Client: My target is a DUF3081 domain-containing protein from an unclassified Shewanella: MHNELDIRWALSVAGKIRDQGTLISNSDDPTLEYRLGTITLETDIDGYTIKLTDGRAKLTLFFHHKYELEYPDVTAMEGFMARLHELDKQSLE

The starting design is a 91-residue minibinder: NKNKKKIYEASSSEEEELESLRDILEFNLITYLERGGKSEKYKKGLENMLEEIVKLSRKLKDYRRIIRRIKKIDGERADEIYEYLIKLINQ

Structure prediction before any mutation:
């Protein structure tokens, strides 16, 4: 069902952003930010979270097999998910 | 027009939860090593994650999967994380 996120899939997209994106955060902090296209990946080791956002919608992955999806409206959420799926389909190596 | 939030707790077995913990640990370990493996704060976070993983691994009698994950992520800095894992397992 389209209403349930696969956390392992989301982590694989995050991995592509980390590996092929541009690091845009300070290197000495517990948080790191990477950008690939319009998606920003933020990792926070102290908070045990991994976040993906396109500036309108935000997906937060928690350590204990939970996630939060925040968006202002359905259009923003659908656009965000489409952009994640597009990154997933790209061969970015 | 307030932001909508949907929090999902995966209704999952302890085995699925443990696999998710291993996935998150692996993601962060790779990130740590790509950054040179020098941040003590990042290393402490990885150690804390390992403590939770080992606790559940002990309950489920499955240390093999986390050992294999860490060994696969080869690198000199990973040896410190591997040694900490072995220390936790032997407690």
């Amino acid at each position: 069902m389209h209403n349930e996120l696969d956390i392992r899939w989301a982590l694989s997209v995050a991995g592509k952003i980390r590996d092929q994106g541009t690091l845009i955060s300070n290197s000495d902090d517990p948080t790191l930010e990477y950008r690939l296209g319009t998606i920003t990946l933020e990792t926070d080791i102290d908070g045990y979270t991994i976040k993906l956002t396109d500036g309108r919608a935000k997906l937060t992955l928690f350590f204990h097999h939970k996630y939060e999806l925040e968006y202002p409206d359905v259009t923003a959420m659908e656009g965000f998910m489409a952009r994640l799926h597009e990154l997933d389909k790209q061969s970015l190596e | 027009n307030k932001n909508k939030k949907k929090i999902y707790e995966a209704s999952s077995s302890e085995e699925e939860e443990l696999e998710s913990l291993r996935d998150i640990l692996e993601f962060n370990l790779i990130t740590y090593l790509e950054r040179g493996g020098k941040s003590e704060k990042y290393k402490k976070g990885l150690e804390n994650m390992l403590e939770e993983i080992v606790k559940l691994s002990r309950k489920l009698k499955d240390y093999r999967r986390i050992i294999r994950r860490i060994k696969k992520i080869d690198g000199e800095r990973a040896d410190e994380i591997y040694e900490y894992l072995i220390k936790l397992i032997n407690q």

How does it sit?

Consultant: The binder's strand pairs with the target strand carrying Y67, L69 and Y71. Its first helix sets F27 among target L11, A14, R18, L41 and I50, while its second covers target I45 and Y48. All structures and binding effects here are computed, so experiments might disagree.

Client: Binder I7 touches target E68, A10 touches H65, E17 grazes H64 and H65, and E52 contacts F63 and H64. Is the I7Y, A10N, E17Y, E52I variant expected to keep, gain or lose binding?

Consultant: Likely to keep it. Y17 rests against target H64, perhaps offsetting contacts lost at the other three positions. The starting design remains the reference, which only an improvement replaces.

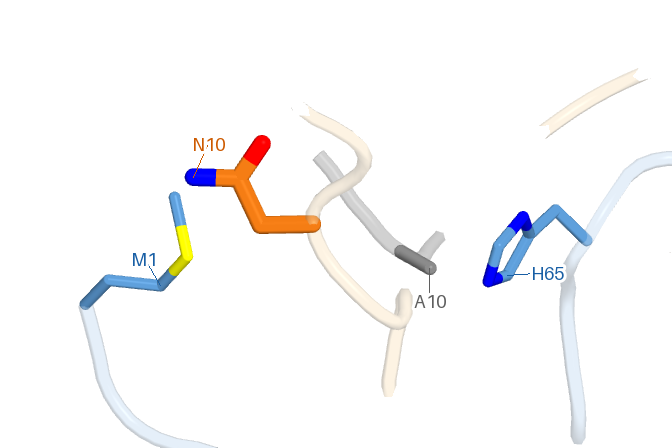
A10N is shown with the old side chain gray, the new one orange, and target M1 and H65 blue. Only one of the repeated predictions is pictured each time, with dashes for its possible hydrogen bonds; the text counts only contacts that most of the models share.

Client: Binder K5 touches target E70, F27 fills its pocket, and N28 meets I45. Would you keep or drop K5Y, F27H, N28W?

Consultant: Drop it; predicted binding suffers badly. Y5 and W28 add contacts, but H27 misses target L11 and L41. Histidine may be too small and polar for this largely hydrophobic pocket.

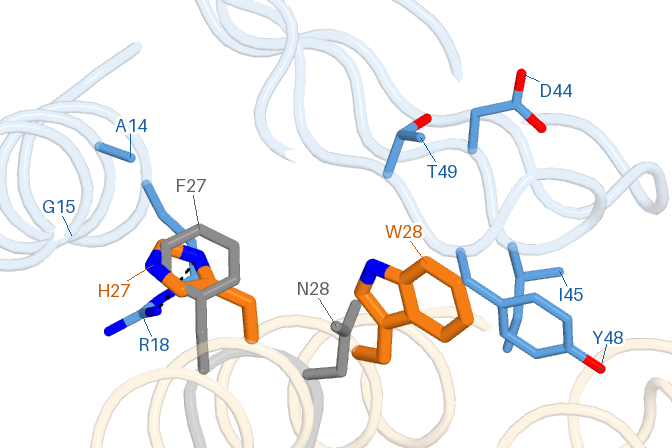
F27H and N28W appear with target A14, R18, I45 and Y48.

Client: Binder D23 forms a salt bridge with target R8, R35 touches L23, S27 and L32, and Y42 touches I45. Does D23F, R35T, Y42E strengthen the binder's hold?

Consultant: No, modelled binding gets far weaker, and the binder cannot be reliably placed. Losing the salt bridge and putting charge beside target I45 could both contribute.

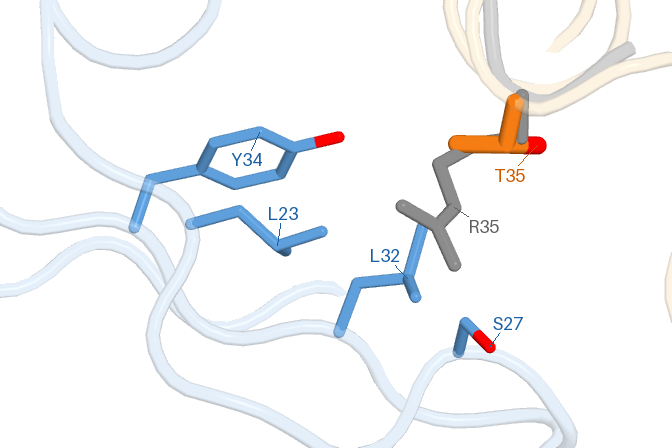
R35T is overlaid on the earlier pose, with target L23, S27, L32 and Y34.

Client: Binder N1 has no lasting contact, G45 grazes target I45 and Y48, and E52 contacts F63 and H64. Does N1Y, G45W, E52T strengthen binding?

Consultant: No, predicted binding gets weaker. W45 reaches target P30 and I45, while Y1 and T52 find no steady partner. Tryptophan's bulk may disturb neighbouring packing.

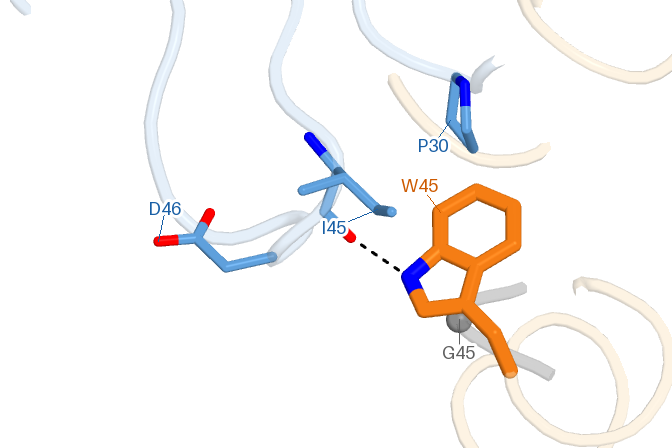
G45W appears with target P30, I45 and D46, the old binder overlaid on the new pose.

Client: Binder K6 pairs backbones with target L69, and D23 bridges to R8. Is binding impaired by K6R, D23V?

Consultant: Yes, it is predicted to be. The pairing survives and V23 touches target L11, but binder positions 19 and 23 both lose salt bridges to target R8, a plausible cause.

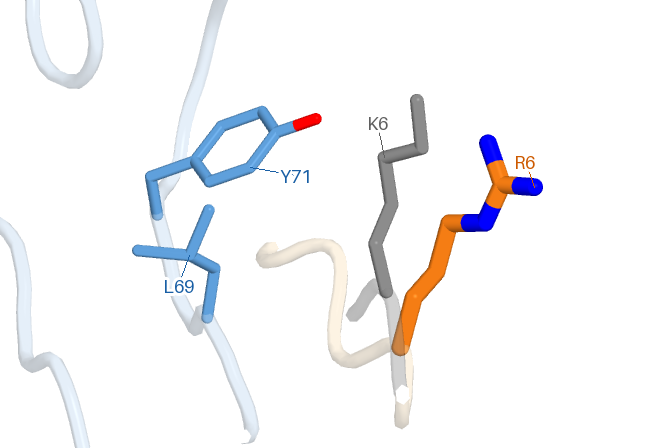
K6R appears with target L69 and Y71.

Client: Binder K6 has that backbone pairing, while Y32 has no stable partner. Briefly: K6I, Y32F and binding?

Consultant: Predicted to improve it, so this becomes the reference. I6 adds packing against target Y71, and F32 nestles among target P30, T31, L32, T43, D44 and I45. Either change could help by burying nonpolar surface.

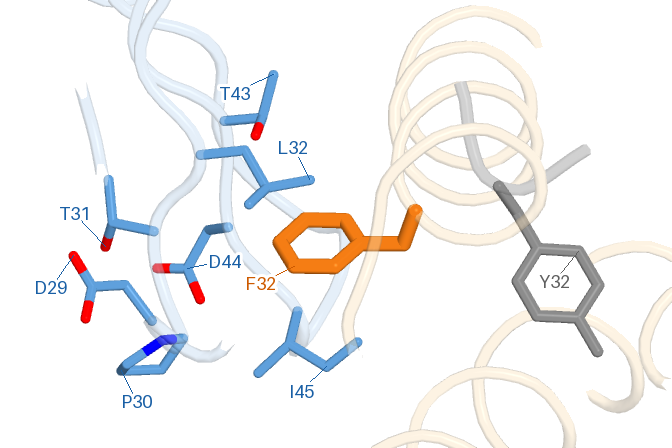
Y32F appears with target P30, L32, T43 and I45.

Client: Binder K2 grazes target P72. Hydrogen bonds now join binder N28 to the target backbone at D44, G47 and T49, binder T31 to R18, and binder Y42 to the D28 and D29 backbone. Should K2Y, N28V, T31Y, Y42W keep, gain or lose binding?

Consultant: Likely to lose it heavily, with no trustworthy placement. Valine cannot make asparagine's side-chain hydrogen bonds, and the larger rings may not fit.

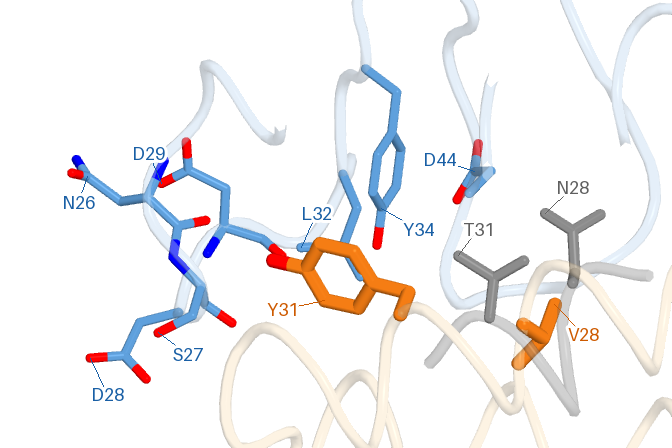
T31Y and N28V are overlaid on the earlier pose, with target L32, Y34 and D44.

Client: Binder F27 and F32 occupy their pockets, while N28 and T31 make those hydrogen bonds. Would you keep or drop F27D, N28H, T31Q, F32W?

Consultant: Drop it; computed binding suffers greatly. The binder shifts, H28 lacks the backbone bonds, and W32 disengages. D27 bridges to target R18, apparently a poor exchange for the lost packing.

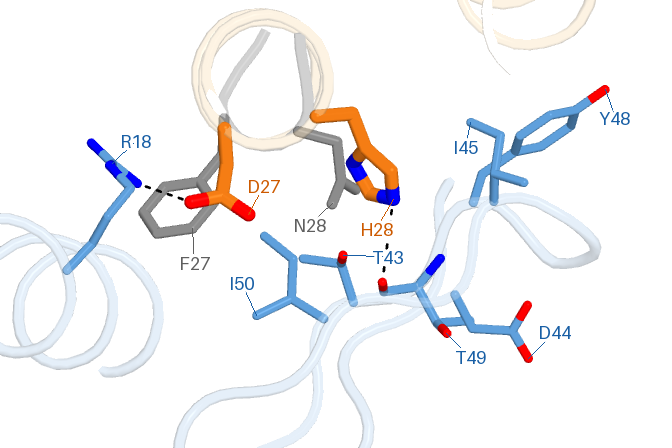
F27D and N28H appear with target R18, T43, I45 and I50.

Client: Binder S12 touches target H65, D23 now only grazes R8 and L11, and G45 grazes I45. Does S12T, D23W, G45I strengthen the hold?

Consultant: No, predicted binding gets much weaker. W23 meets target L11 and the new isoleucine meets target I45, but T12 disengages and binder F32, Y42 and M49 each lose a contact. Added bulk may unsettle the helices.

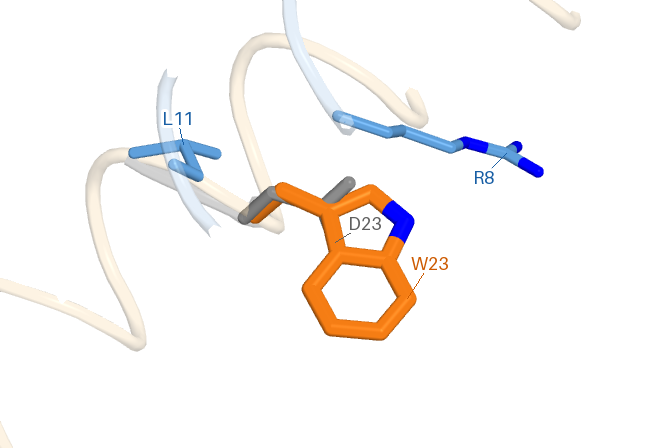
D23W appears with target R8 and L11.

Client: Binder E9 touches target K66, L25 touches G47 and Y48, and K41 grazes D28. Does E9I, L25I, K41Q strengthen binding?

Consultant: No, expect weaker binding. I25 loses target G47, and I9 still touches target K66 but cannot complement its charge. Either could matter.

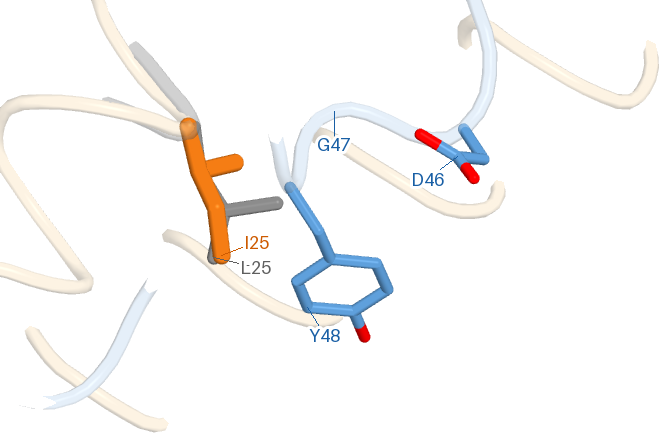
L25I appears with target D46, G47 and Y48.

Client: Binder K4 pairs backbones with target Y71, as A10 does with H65, and L21 touches Y48 and F63. Is binding impaired by K4I, A10P, L21E?

Consultant: Not at all; predicted binding is enhanced, making this the reference. I4 preserves its pairing, P10 lies against target H65 and Y67, and E21 hydrogen-bonds to target H64 while retaining F63. Those new bonds may help, though no change is isolated.

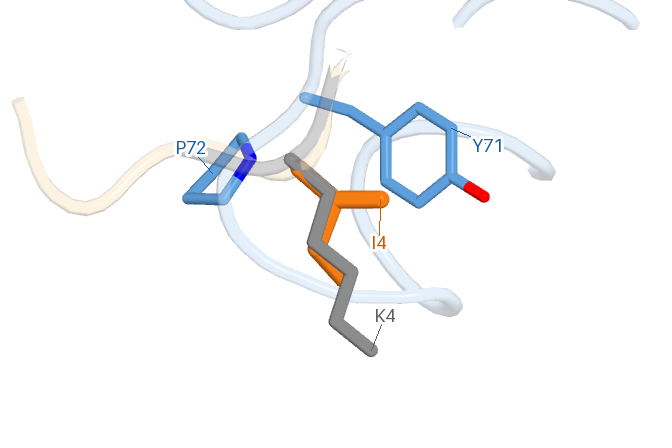
K4I appears with target Y71 and P72.

Client: Binder K5 touches target E70, Y8 touches Y67 and L69, E21 bonds to H64, and Y42 to the backbone of S27 through D29. Briefly: K5R, Y8I, E21D, Y42I and binding?

Consultant: Predicted to improve it, and all four carry forward. R5 bridges to target E68 and E70, I8 stays paired with Y67, D21 holds the H64 backbone, and I42 touches I45. The new salt bridges may outweigh the lost hydrogen bonds.

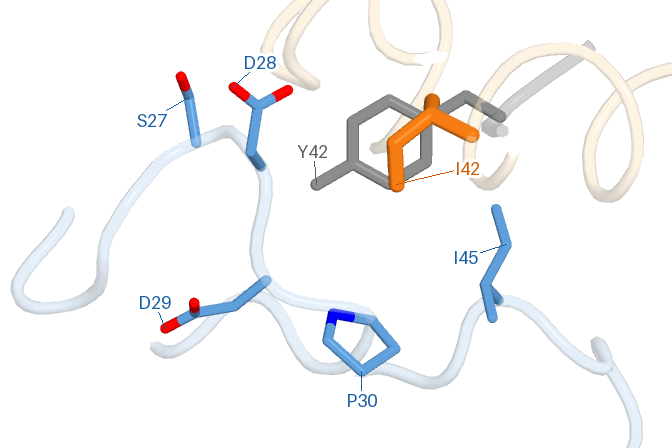
Y42I appears with target S27, D28, D29 and I45.

Client: Binder D21 and N28 bond to the target backbone, and M49 covers target I45 through G47. Should D21V, N28S, M49H keep, gain or lose binding?

Consultant: Likely to lose a great deal. V21 and H49 still pack, but the bonds from positions 21 and 28 vanish. Valine has no polar side chain, and serine is probably too short.

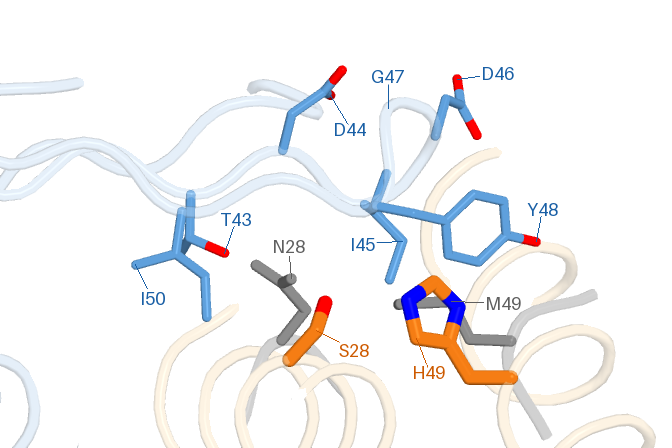
N28S and M49H appear with target D44, I45, G47 and Y48.

Client: Binder R5 bridges to target E68 and E70, I6 touches Y71, I8 touches Y67, and L56 grazes F63. Would you keep or drop R5K, I6M, I8V, L56W?

Consultant: Drop it; modelled binding suffers. The strands stay paired, but K5 lacks the salt bridges and M6 packs against target L69 instead of Y71. Arginine may span the two glutamates better.

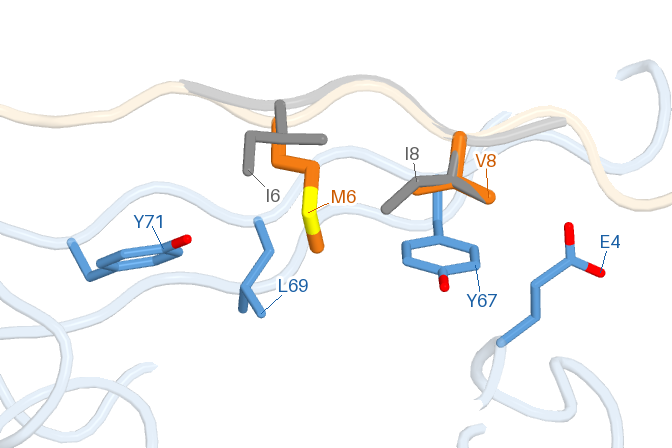
I8V and I6M appear with target Y67, L69 and Y71.

Client: Binder N3 hydrogen-bonds to target E70, P10 touches H65 and Y67, and G37 pairs backbones with S27. Does N3H, P10H, G37K strengthen the hold?

Consultant: No, predicted binding gets weaker. H10 and K37 bond to the target backbone, but H3 only skims the surface. Losing proline's packing and rigidity may be the cost.

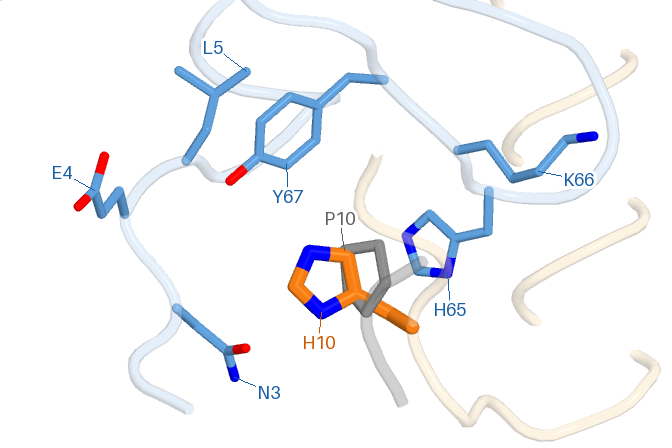
P10H appears with target H65, K66 and Y67.

Client: Binder I7 touches target E68, and F32 sits among P30, L32, T43 and I45. Does I7Y, F32R strengthen binding?

Consultant: No, computed binding stays about the same, so the reference stands. Y7 hydrogen-bonds to target E68. R32 still touches target L32 and I45 and bonds to the S27 and D29 backbone, possibly compensating for the missing ring.

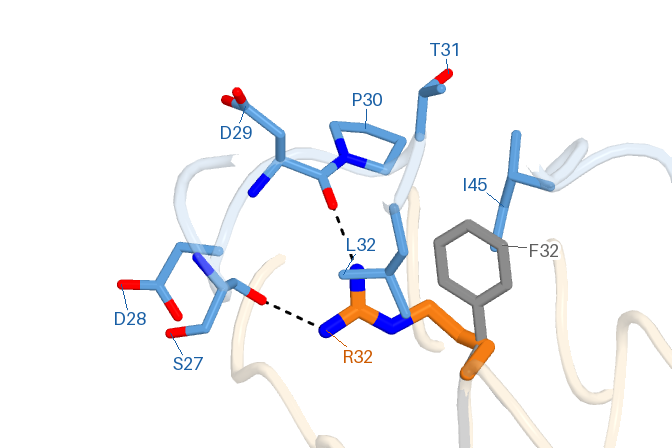
F32R appears with target S27, D29, L32 and I45.

Client: Binder N3 bonds to target E70, K41 grazes P30 and I45, and E52 now grazes Y48. Is binding impaired by N3I, K41R, E52K?

Consultant: No, it is predicted to be preserved, leaving the reference unchanged. I3 lies along target E70 through P72, R41 touches P30, and K52 bonds to D46 and Y48. These positions seem tolerant.

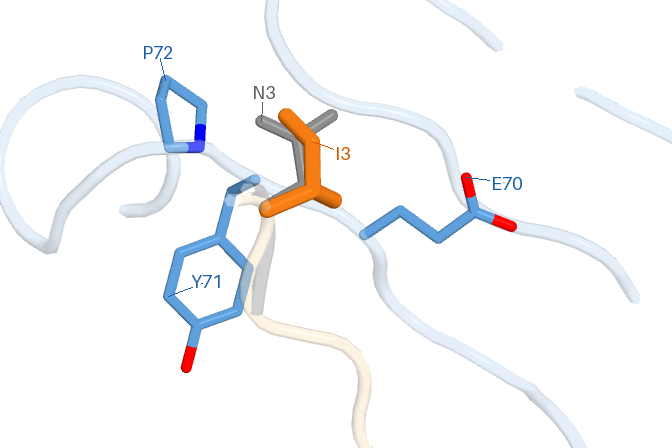
N3I appears with target E70, Y71 and P72.

Client: Binder I6 touches target Y71, E17 grazes H64 and H65, D21 bonds to H64, and binder T31 to R18. Briefly: I6S, E17A, D21A, T31R and binding?

Consultant: Predicted to impair it severely. S6 loses the packing, while A21 and R31 keep some contact but lose their hydrogen bonds. These losses probably add up.

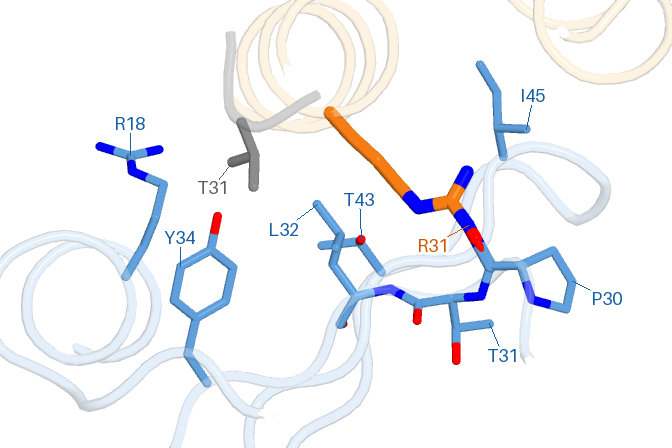
T31R appears with target R18, L32, Y34 and T43.

Client: Which design is best overall?

Consultant: The one carrying K4I, K5R, K6I, Y8I, A10P, L21D, Y32F and Y42I. It is predicted to bind far better than the start, with a confidently modelled interface: NKNIRIIIEPSSSEEEELESDRDILEFNLITFLERGGKSEKIKKGLENMLEEIVKLSRKLKDYRRIIRRIKKIDGERADEIYEYLIKLINQ

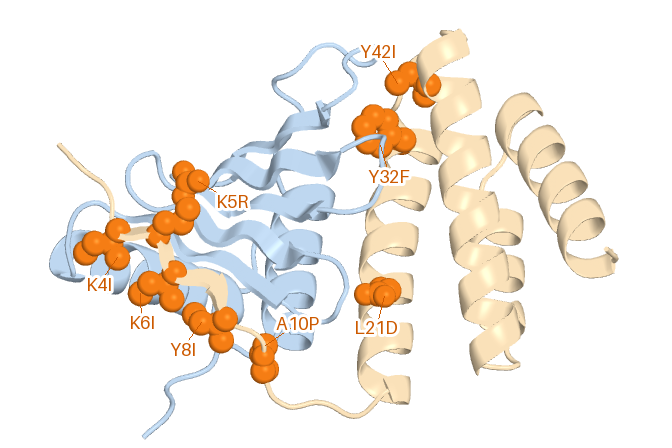
The final complex shows the target pale blue, the binder pale orange, and side chains differing from the start as orange spheres.

Client: What does this target want from a binder?

Consultant: The changes come in groups, so individual preferences are inferences. The predictions favor a strand paired with target Y67 through Y71, with isoleucines at binder 4, 6 and 8 against the tyrosines, arginine at 5 facing the glutamates, and proline following at 10.

On the first helix, they favor phenylalanine at 27 in the hydrophobic pocket, along with well-placed polar side chains: aspartate or glutamate at 21 for target H64, asparagine at 28 for the target backbone around G47, and threonine at 31 for target R18. Binder 32 suits phenylalanine against target L32 and I45, though arginine appears tolerated.

They argue against polar replacements for binder F27, replacing N28 or T31, hydrophobic residues at 23, and added bulk at 45.